A tryptophan sits on a loop of the target, a PEGA domain-containing protein from Alkalihalophilus, with a tyrosine and a phenylalanine close by. An 86-residue minibinder is modelled against this site. All structures and effects described here come from computational prediction of the interface, not from measurement.

Target sequence: MAKDQGSIKFFRGKEWYAFTRAFKLYVNGEEIGKIKRGKEIIVEVSPGVHTVYASMDGFQTEEAEVTVDADQTITFQVTGSTQSFVTLKML

Starting binder: QLNLKTPKDIIKESKKTAAFIKKNGLTGKEGIQYVKNVFSIMMDQLKSEGASEEDFAAFDKGLSTIITALKKLLDKEEAAAKKLHQ

Predicted structure:
């Protein structure tokens, strides 16, 4: 039976930093996947407050706290660069 | 800042970064900022020189190695500083 769920979507553009490798993605402290260059990952979550961050090479983004409603999709852009290593931006 | 001509030259120069950090006694924090500055320039140079995917992979591997080591150094320095203030 379908549940009243929300979603968190992660998107990574085509950048050259770490282009053959993936960033680890965390929701509520658990690794939910690894996002490669030019890819998307969508995770279903219960309605409510969630934390997200991304990491690689021992560096991580700050944890972002986000409220996700039923049937809502919150999108984050994951970016790798030589300036910031890994960044996470809510769109 | 760097006058490099080919992707191979840029990658070769990038491999000298760890030695420079050690020779000049940079902290983990200083080394990370140095790497951000220098490798950003080198990345732009690789793009402008039409570097291959193989070249970018070699560059990225070197960068990953250096920043991983610098992160460990930074963590150690921050732990030591915390003990000094408590």
């Amino acid at each position: 039976m379908a549940k009243d769920q929300g979603s968190i979507k992660f998107f990574r553009g085509k950048e050259w930093y770490a282009f053959t490798r993936a960033f680890k993605l965390y929701v509520n402290g658990e690794e939910i996947g690894k996002i490669k260059r030019g890819k998307e990952i969508i995770v279903e979550v219960s309605p409510g407050v969630h934390t997200v961050y991304a990491s690689m090479d021992g560096f991580q983004t700050e944890e972002a706290e986000v409220t996700v409603d039923a049937d809502q999709t919150i999108t984050f852009q994951v970016t790798g660069s030589t300036q910031s290593f890994v960044t996470l931006k809510m769109l | 800042q760097l006058n490099l001509k080919t992707p191979k030259d840029i990658i070769k120069e990038s491999k000298k970064t760890a030695a420079f950090i050690k020779k000049n006694g940079l902290t983990g924090k200083e080394g990370i900022q140095y790497v951000k500055n220098v490798f950003s320039i080198m990345m732009d140079q690789l793009k402008s020189e039409g570097a291959s995917e193989e070249d970018f992979a070699a560059f990225d591997k070197g960068l990953s190695t250096i920043i991983t080591a610098l992160k460990k150094l930074l963590d150690k320095e921050e732990a030591a500083a915390k003990k000094l203030h408590q």

The binder's second and third helices face two aromatic patches on the target, one formed by W16, Y17 and F19, the other by F59 and F85. The target's R21, D57, T82 and Q83 offer polar partners. Each variant mutates the best binder so far, called the incumbent.

Grafting E53M and F56V onto the starting binder is predicted to loosen its grip greatly. Both original residues, on helix 3, lie against the target's W16 and F19, and the variant has no reliable placement. Valine may be too short to replace a ring among these aromatics, though either mutation could be responsible.

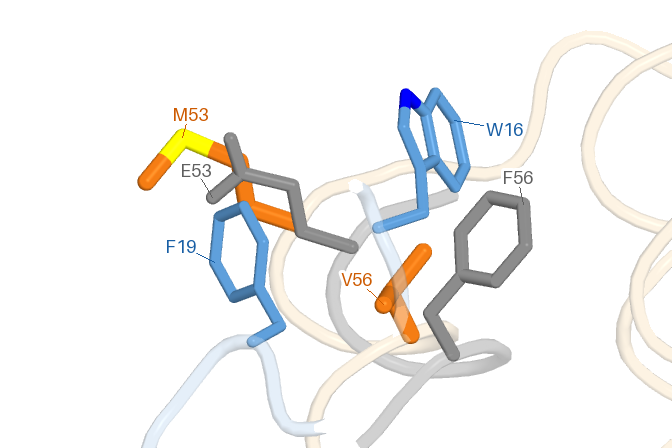
Binder mutations F56V and E53M are shown with old side chains in gray, new ones in orange, and target W16 and F19 in blue. Dashes in these pictures mark polar contacts in a single prediction; some don't hold up in repeat predictions, and the text doesn't count them.

The binder bearing D60E and I67F is predicted to engage the target far less tightly than the incumbent. D60 forms a salt bridge with target R21 and a hydrogen bond to the backbone of target A18, while I67 nestles against target D57, F59 and F85. No trustworthy complex emerges, perhaps because these helix 3 positions have little room for the larger replacements.

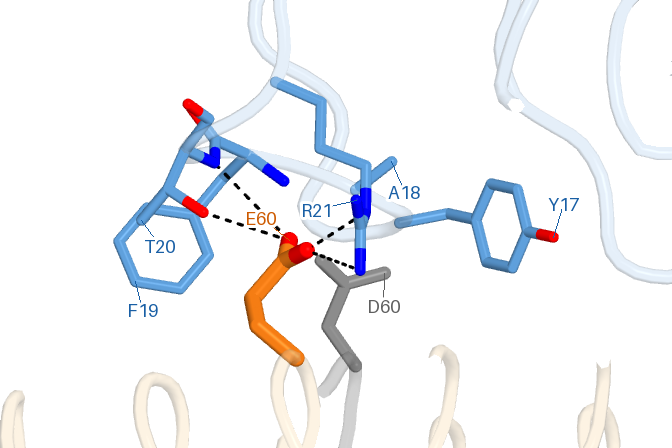
D60E is shown beside target residues Y17 through R21.

The computed outcome of E53V and K71N is a large loss of binding. V53 still touches target W16 and F19. N71 keeps target F59 and trades contact with target G58 for a hydrogen bond to the neighbouring D57 backbone. The cost may lie elsewhere, as binder I32 loses target F85 and binder K47 loses target W16.

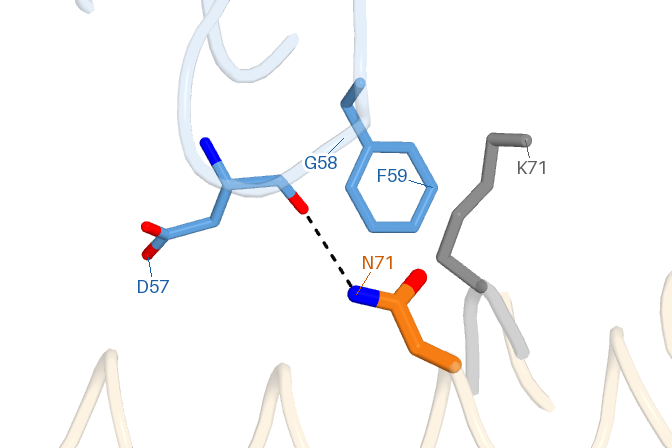
K71N is shown with target D57, G58 and F59.

Between the incumbent and the variant with T17V and I67L, the better predicted binder is the variant. Position 17, on helix 1, has no steady target contact before or after. Leucine meets the same target residues as isoleucine: D57, F59 and F85. Branching farther from the backbone may let it fit better, but the contacts do not explain the gain or apportion it. Both mutations are carried forward.

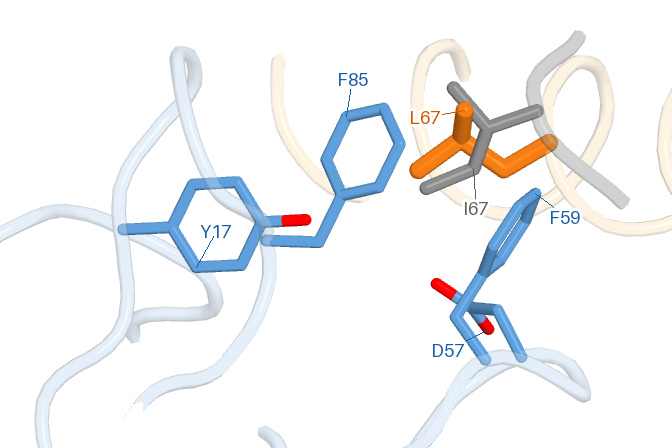
I67L appears among target Y17, D57, F59 and F85.

Adding L67H and K71R to this new incumbent sharply loosens its modelled grip. H67 hydrogen-bonds to target Y17 and D57, and R71 rests on target G58 and F59 as lysine does. However, binder S40 loses its hydrogen bonds to target T82 and Q83. A polar ring in a largely hydrophobic spot may cost more than its new bonds repay.

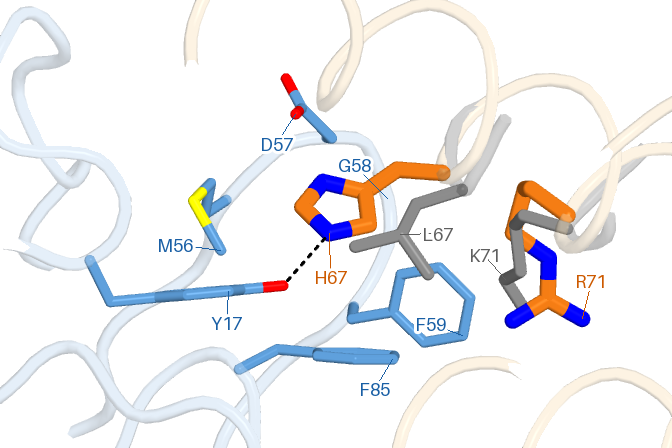
L67H and K71R are drawn with target Y17, M56, D57, G58, F59 and F85.

With K36Y and F56D, the binder is expected to hold the target much less tightly than the incumbent does. On helix 2, K36 hydrogen-bonds to target Q83 and lies along target F85, while binder F56 leans on target W16. The variant cannot be placed with confidence. Plausibly, a carboxylate makes a poor partner for tryptophan, and tyrosine cannot reproduce lysine's flexible reach.

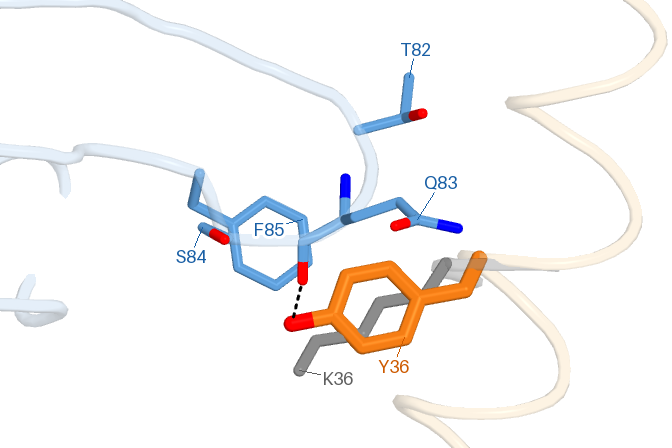
K36Y is shown beside target T82 through F85.

The predicted result of F56E and A57R is a steep drop in binding. E56 touches target F19 instead of W16, and R57, like alanine, only grazes the loop. Binder I32 also loses target F59 and F85, suggesting that the new charges disturb packing well beyond their own positions.

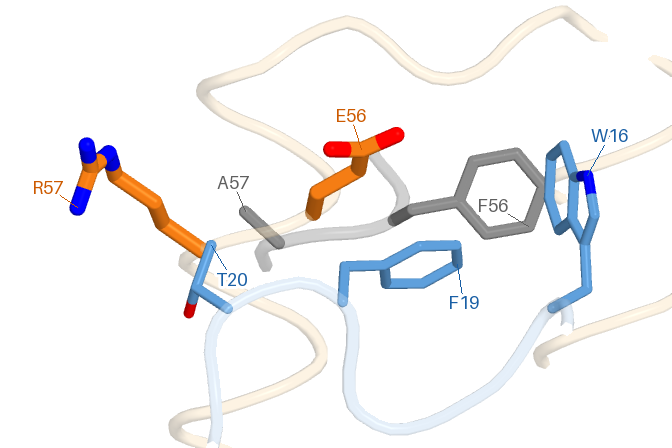
F56E and A57R appear with target W16, F19 and T20.

Of the incumbent and the variant with A57N and L63W, the incumbent is by far the better predicted binder. N57 settles against target F19 and T20, but W63 loses leucine's contact with target Y17 and finds no steady substitute. Tryptophan may be too bulky for this spot on helix 3.

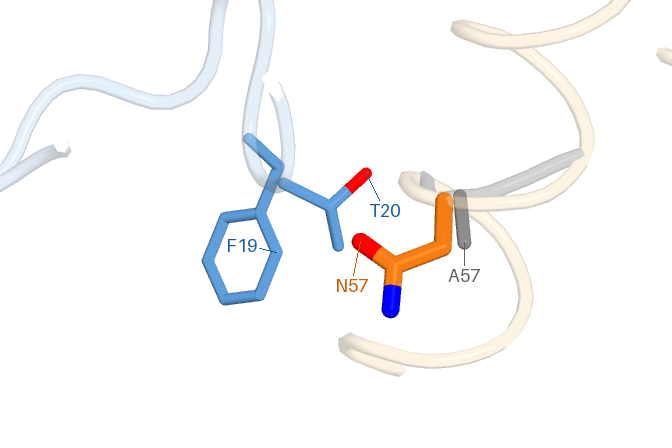
A57N is shown with target F19 and T20.

Introducing F56Y and D60T greatly weakens the incumbent's predicted grip. The mutations add a hydroxyl to the ring beside target W16 and remove the charge that pairs with target R21. The missing salt bridge is a reasonable suspect, but there is no dependable bound structure against which to check it.

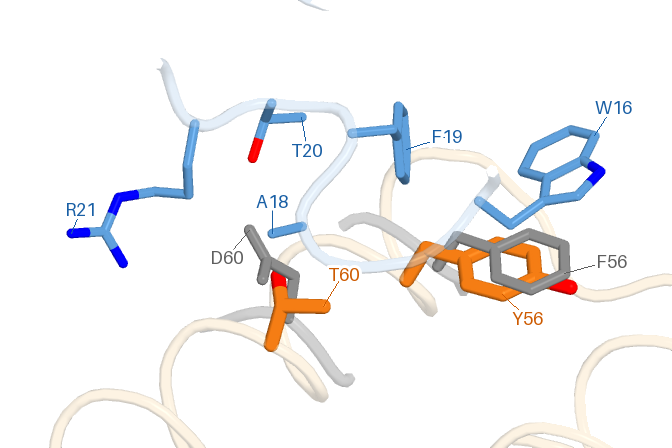
D60T and F56Y are drawn with target W16 and A18 through R21.

The binder bearing S40Q and M43I is predicted to engage the target more tightly than the incumbent. On helix 2, Q40 gives up serine's hydrogen bond to target Q83, keeps the one to target T82 and now rests against that threonine. I43 reaches target Y17 as well as W16, and binder D60 gains hydrogen bonds to the backbone of target F19 and T20. Together the mutations may seat this loop more snugly, even as binder E53 loses its packing there. Both join the incumbent.

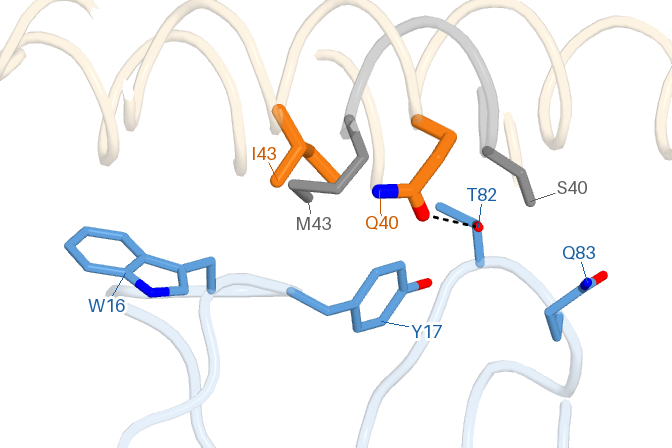
M43I and S40Q appear with target W16, Y17, T82 and Q83.

The modelled outcome of K47Q and T68K is a large loss of binding. K47, on helix 2, lies against target W16, which glutamine only brushes. On helix 3, K68 loses threonine's faint contact with target D57. Lysine's long, positively charged side chain suits an aromatic face, so its removal from position 47 may contribute.

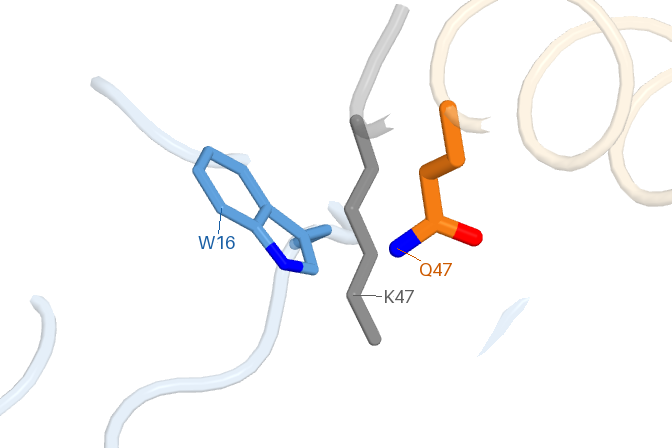
K47Q is shown beside target W16.

Set against the variant with A57Q and D60S, the incumbent is expected to bind far better. A57 sits against target T20, while D60 hydrogen-bonds to target F19 and T20 and touches target A18 and R21. The variant finds no convincing bound arrangement. Serine, short and uncharged, probably cannot sustain that network.

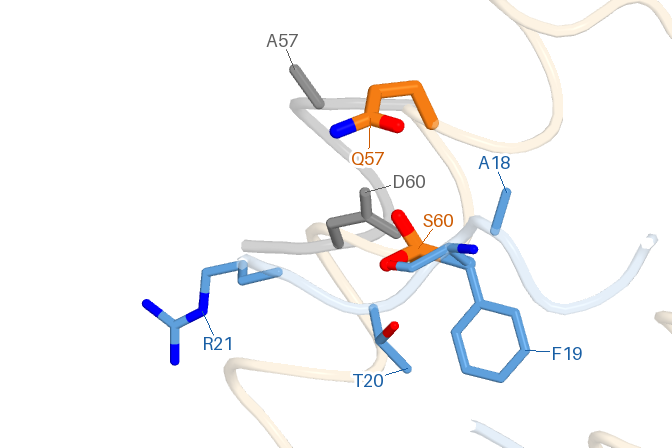
D60S and A57Q are drawn with target A18 through R21.

Grafting K36L and E53A onto the incumbent severely loosens its computed grip and leaves its placement uncertain. E53 now only skims the target, whereas K36 hydrogen-bonds to the backbone of target Q83 and contacts target F85. Leucine's side chain cannot make that bond, so it is the likelier cause.

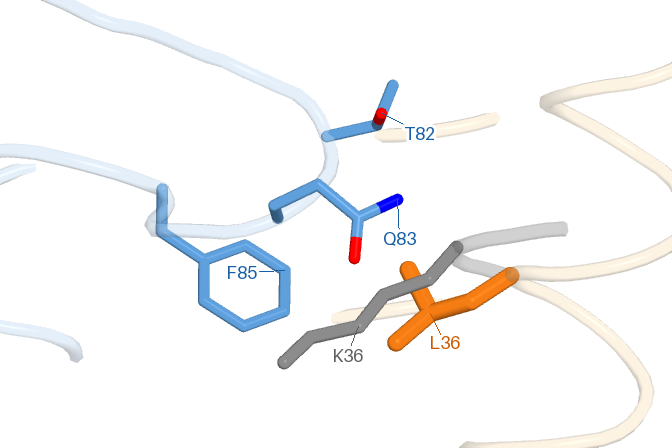
K36L appears with target T82, Q83 and F85.

Carrying I32M and A57S, the binder is predicted to engage less tightly than the incumbent. M32, on helix 2, retains target F59 and F85, while S57 hardly reaches target T20. The reduced contact, or methionine's greater flexibility, could explain a setback that is milder than the earlier ones.

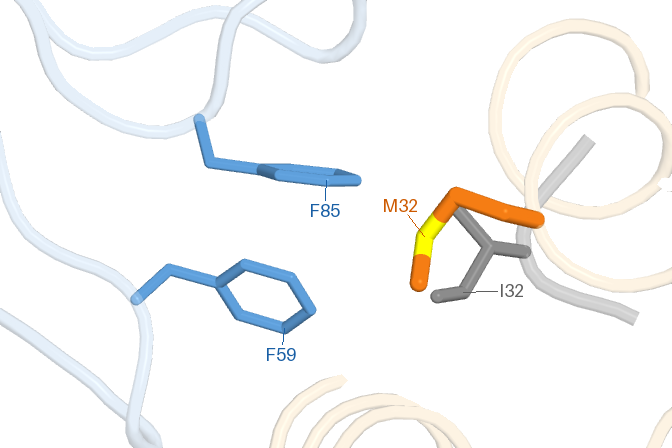
I32M is shown with target F59 and F85.

The expected outcome of K47Q and L67I is a large loss of binding. Here Q47 stays against target W16, and I67 adds target Y17 and D57 to F59 and F85, so these contacts do not account for the loss. It does agree with earlier hints favoring lysine at 47 and leucine at 67.

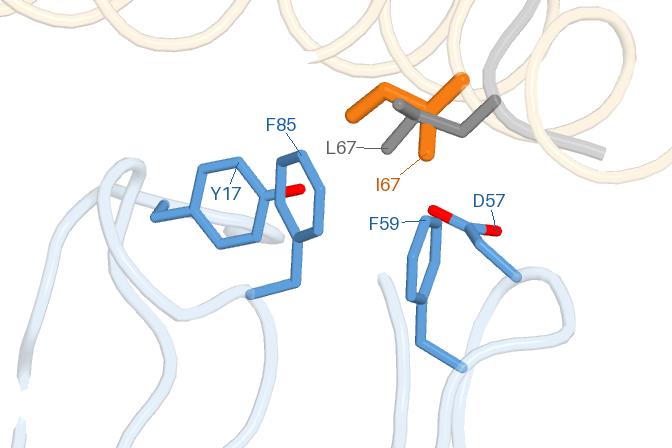
L67I is drawn among target Y17, D57, F59 and F85.

Of the incumbent and the variant with E53Q and L67M, the much stronger predicted binder is the incumbent. Q53 gains packing against target F19, and M67 adds target D57 while keeping F59 and F85. The contacts offer no clear explanation, although side-chain shape may matter more than reach at 67.

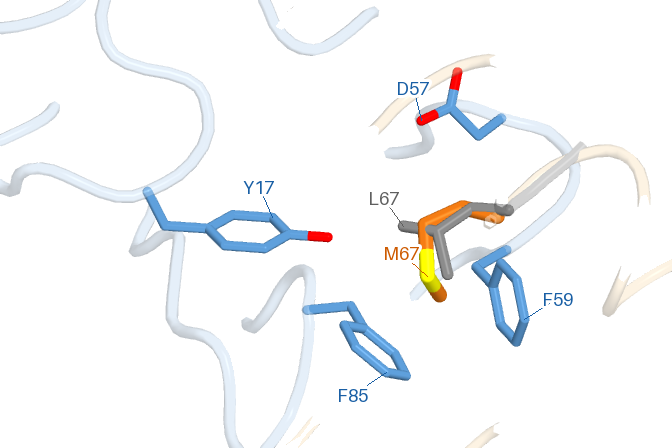
L67M appears with target Y17, D57, F59 and F85.

The best design overall carries T17V, S40Q, M43I and I67L. Its interface is confidently modelled, and it is predicted to bind far better than the starting binder.

Final binder: QLNLKTPKDIIKESKKVAAFIKKNGLTGKEGIQYVKNVFQIMIDQLKSEGASEEDFAAFDKGLSTILTALKKLLDKEEAAAKKLHQ

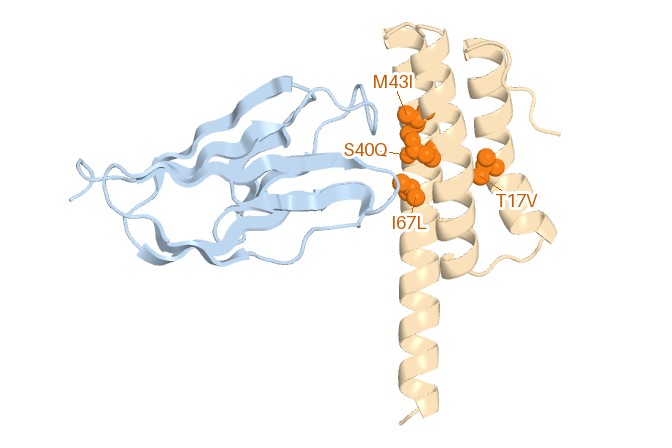
The final complex shows the target in pale blue and the binder in pale orange, with side chains that differ from the start as orange spheres.

The predictions favor a binder that covers both aromatic patches and hydrogen-bonds to the loops around them. Against target W16, Y17 and F19, they favor isoleucine at 43, lysine at 47, phenylalanine at 56 and leucine at 63. Against target F59 and F85, they favor branched aliphatic residues, isoleucine at 32 and leucine at 67, flanked by lysine at 71. The preferred polar anchors are lysine at 36 for the target Q83 backbone, glutamine at 40 for target T82, and aspartate at 60 for the target loop from A18 to R21, with a small alanine nearby at 57. Binder S64 bonds to target R21 and D57 but is untested.

Because the mutations come in pairs, each single-position preference is an inference. With that caution, the predictions argue against replacing binder K36, K47, F56 or D60, against rings at 63 or 67, and against choosing a side chain merely because it touches more of the target.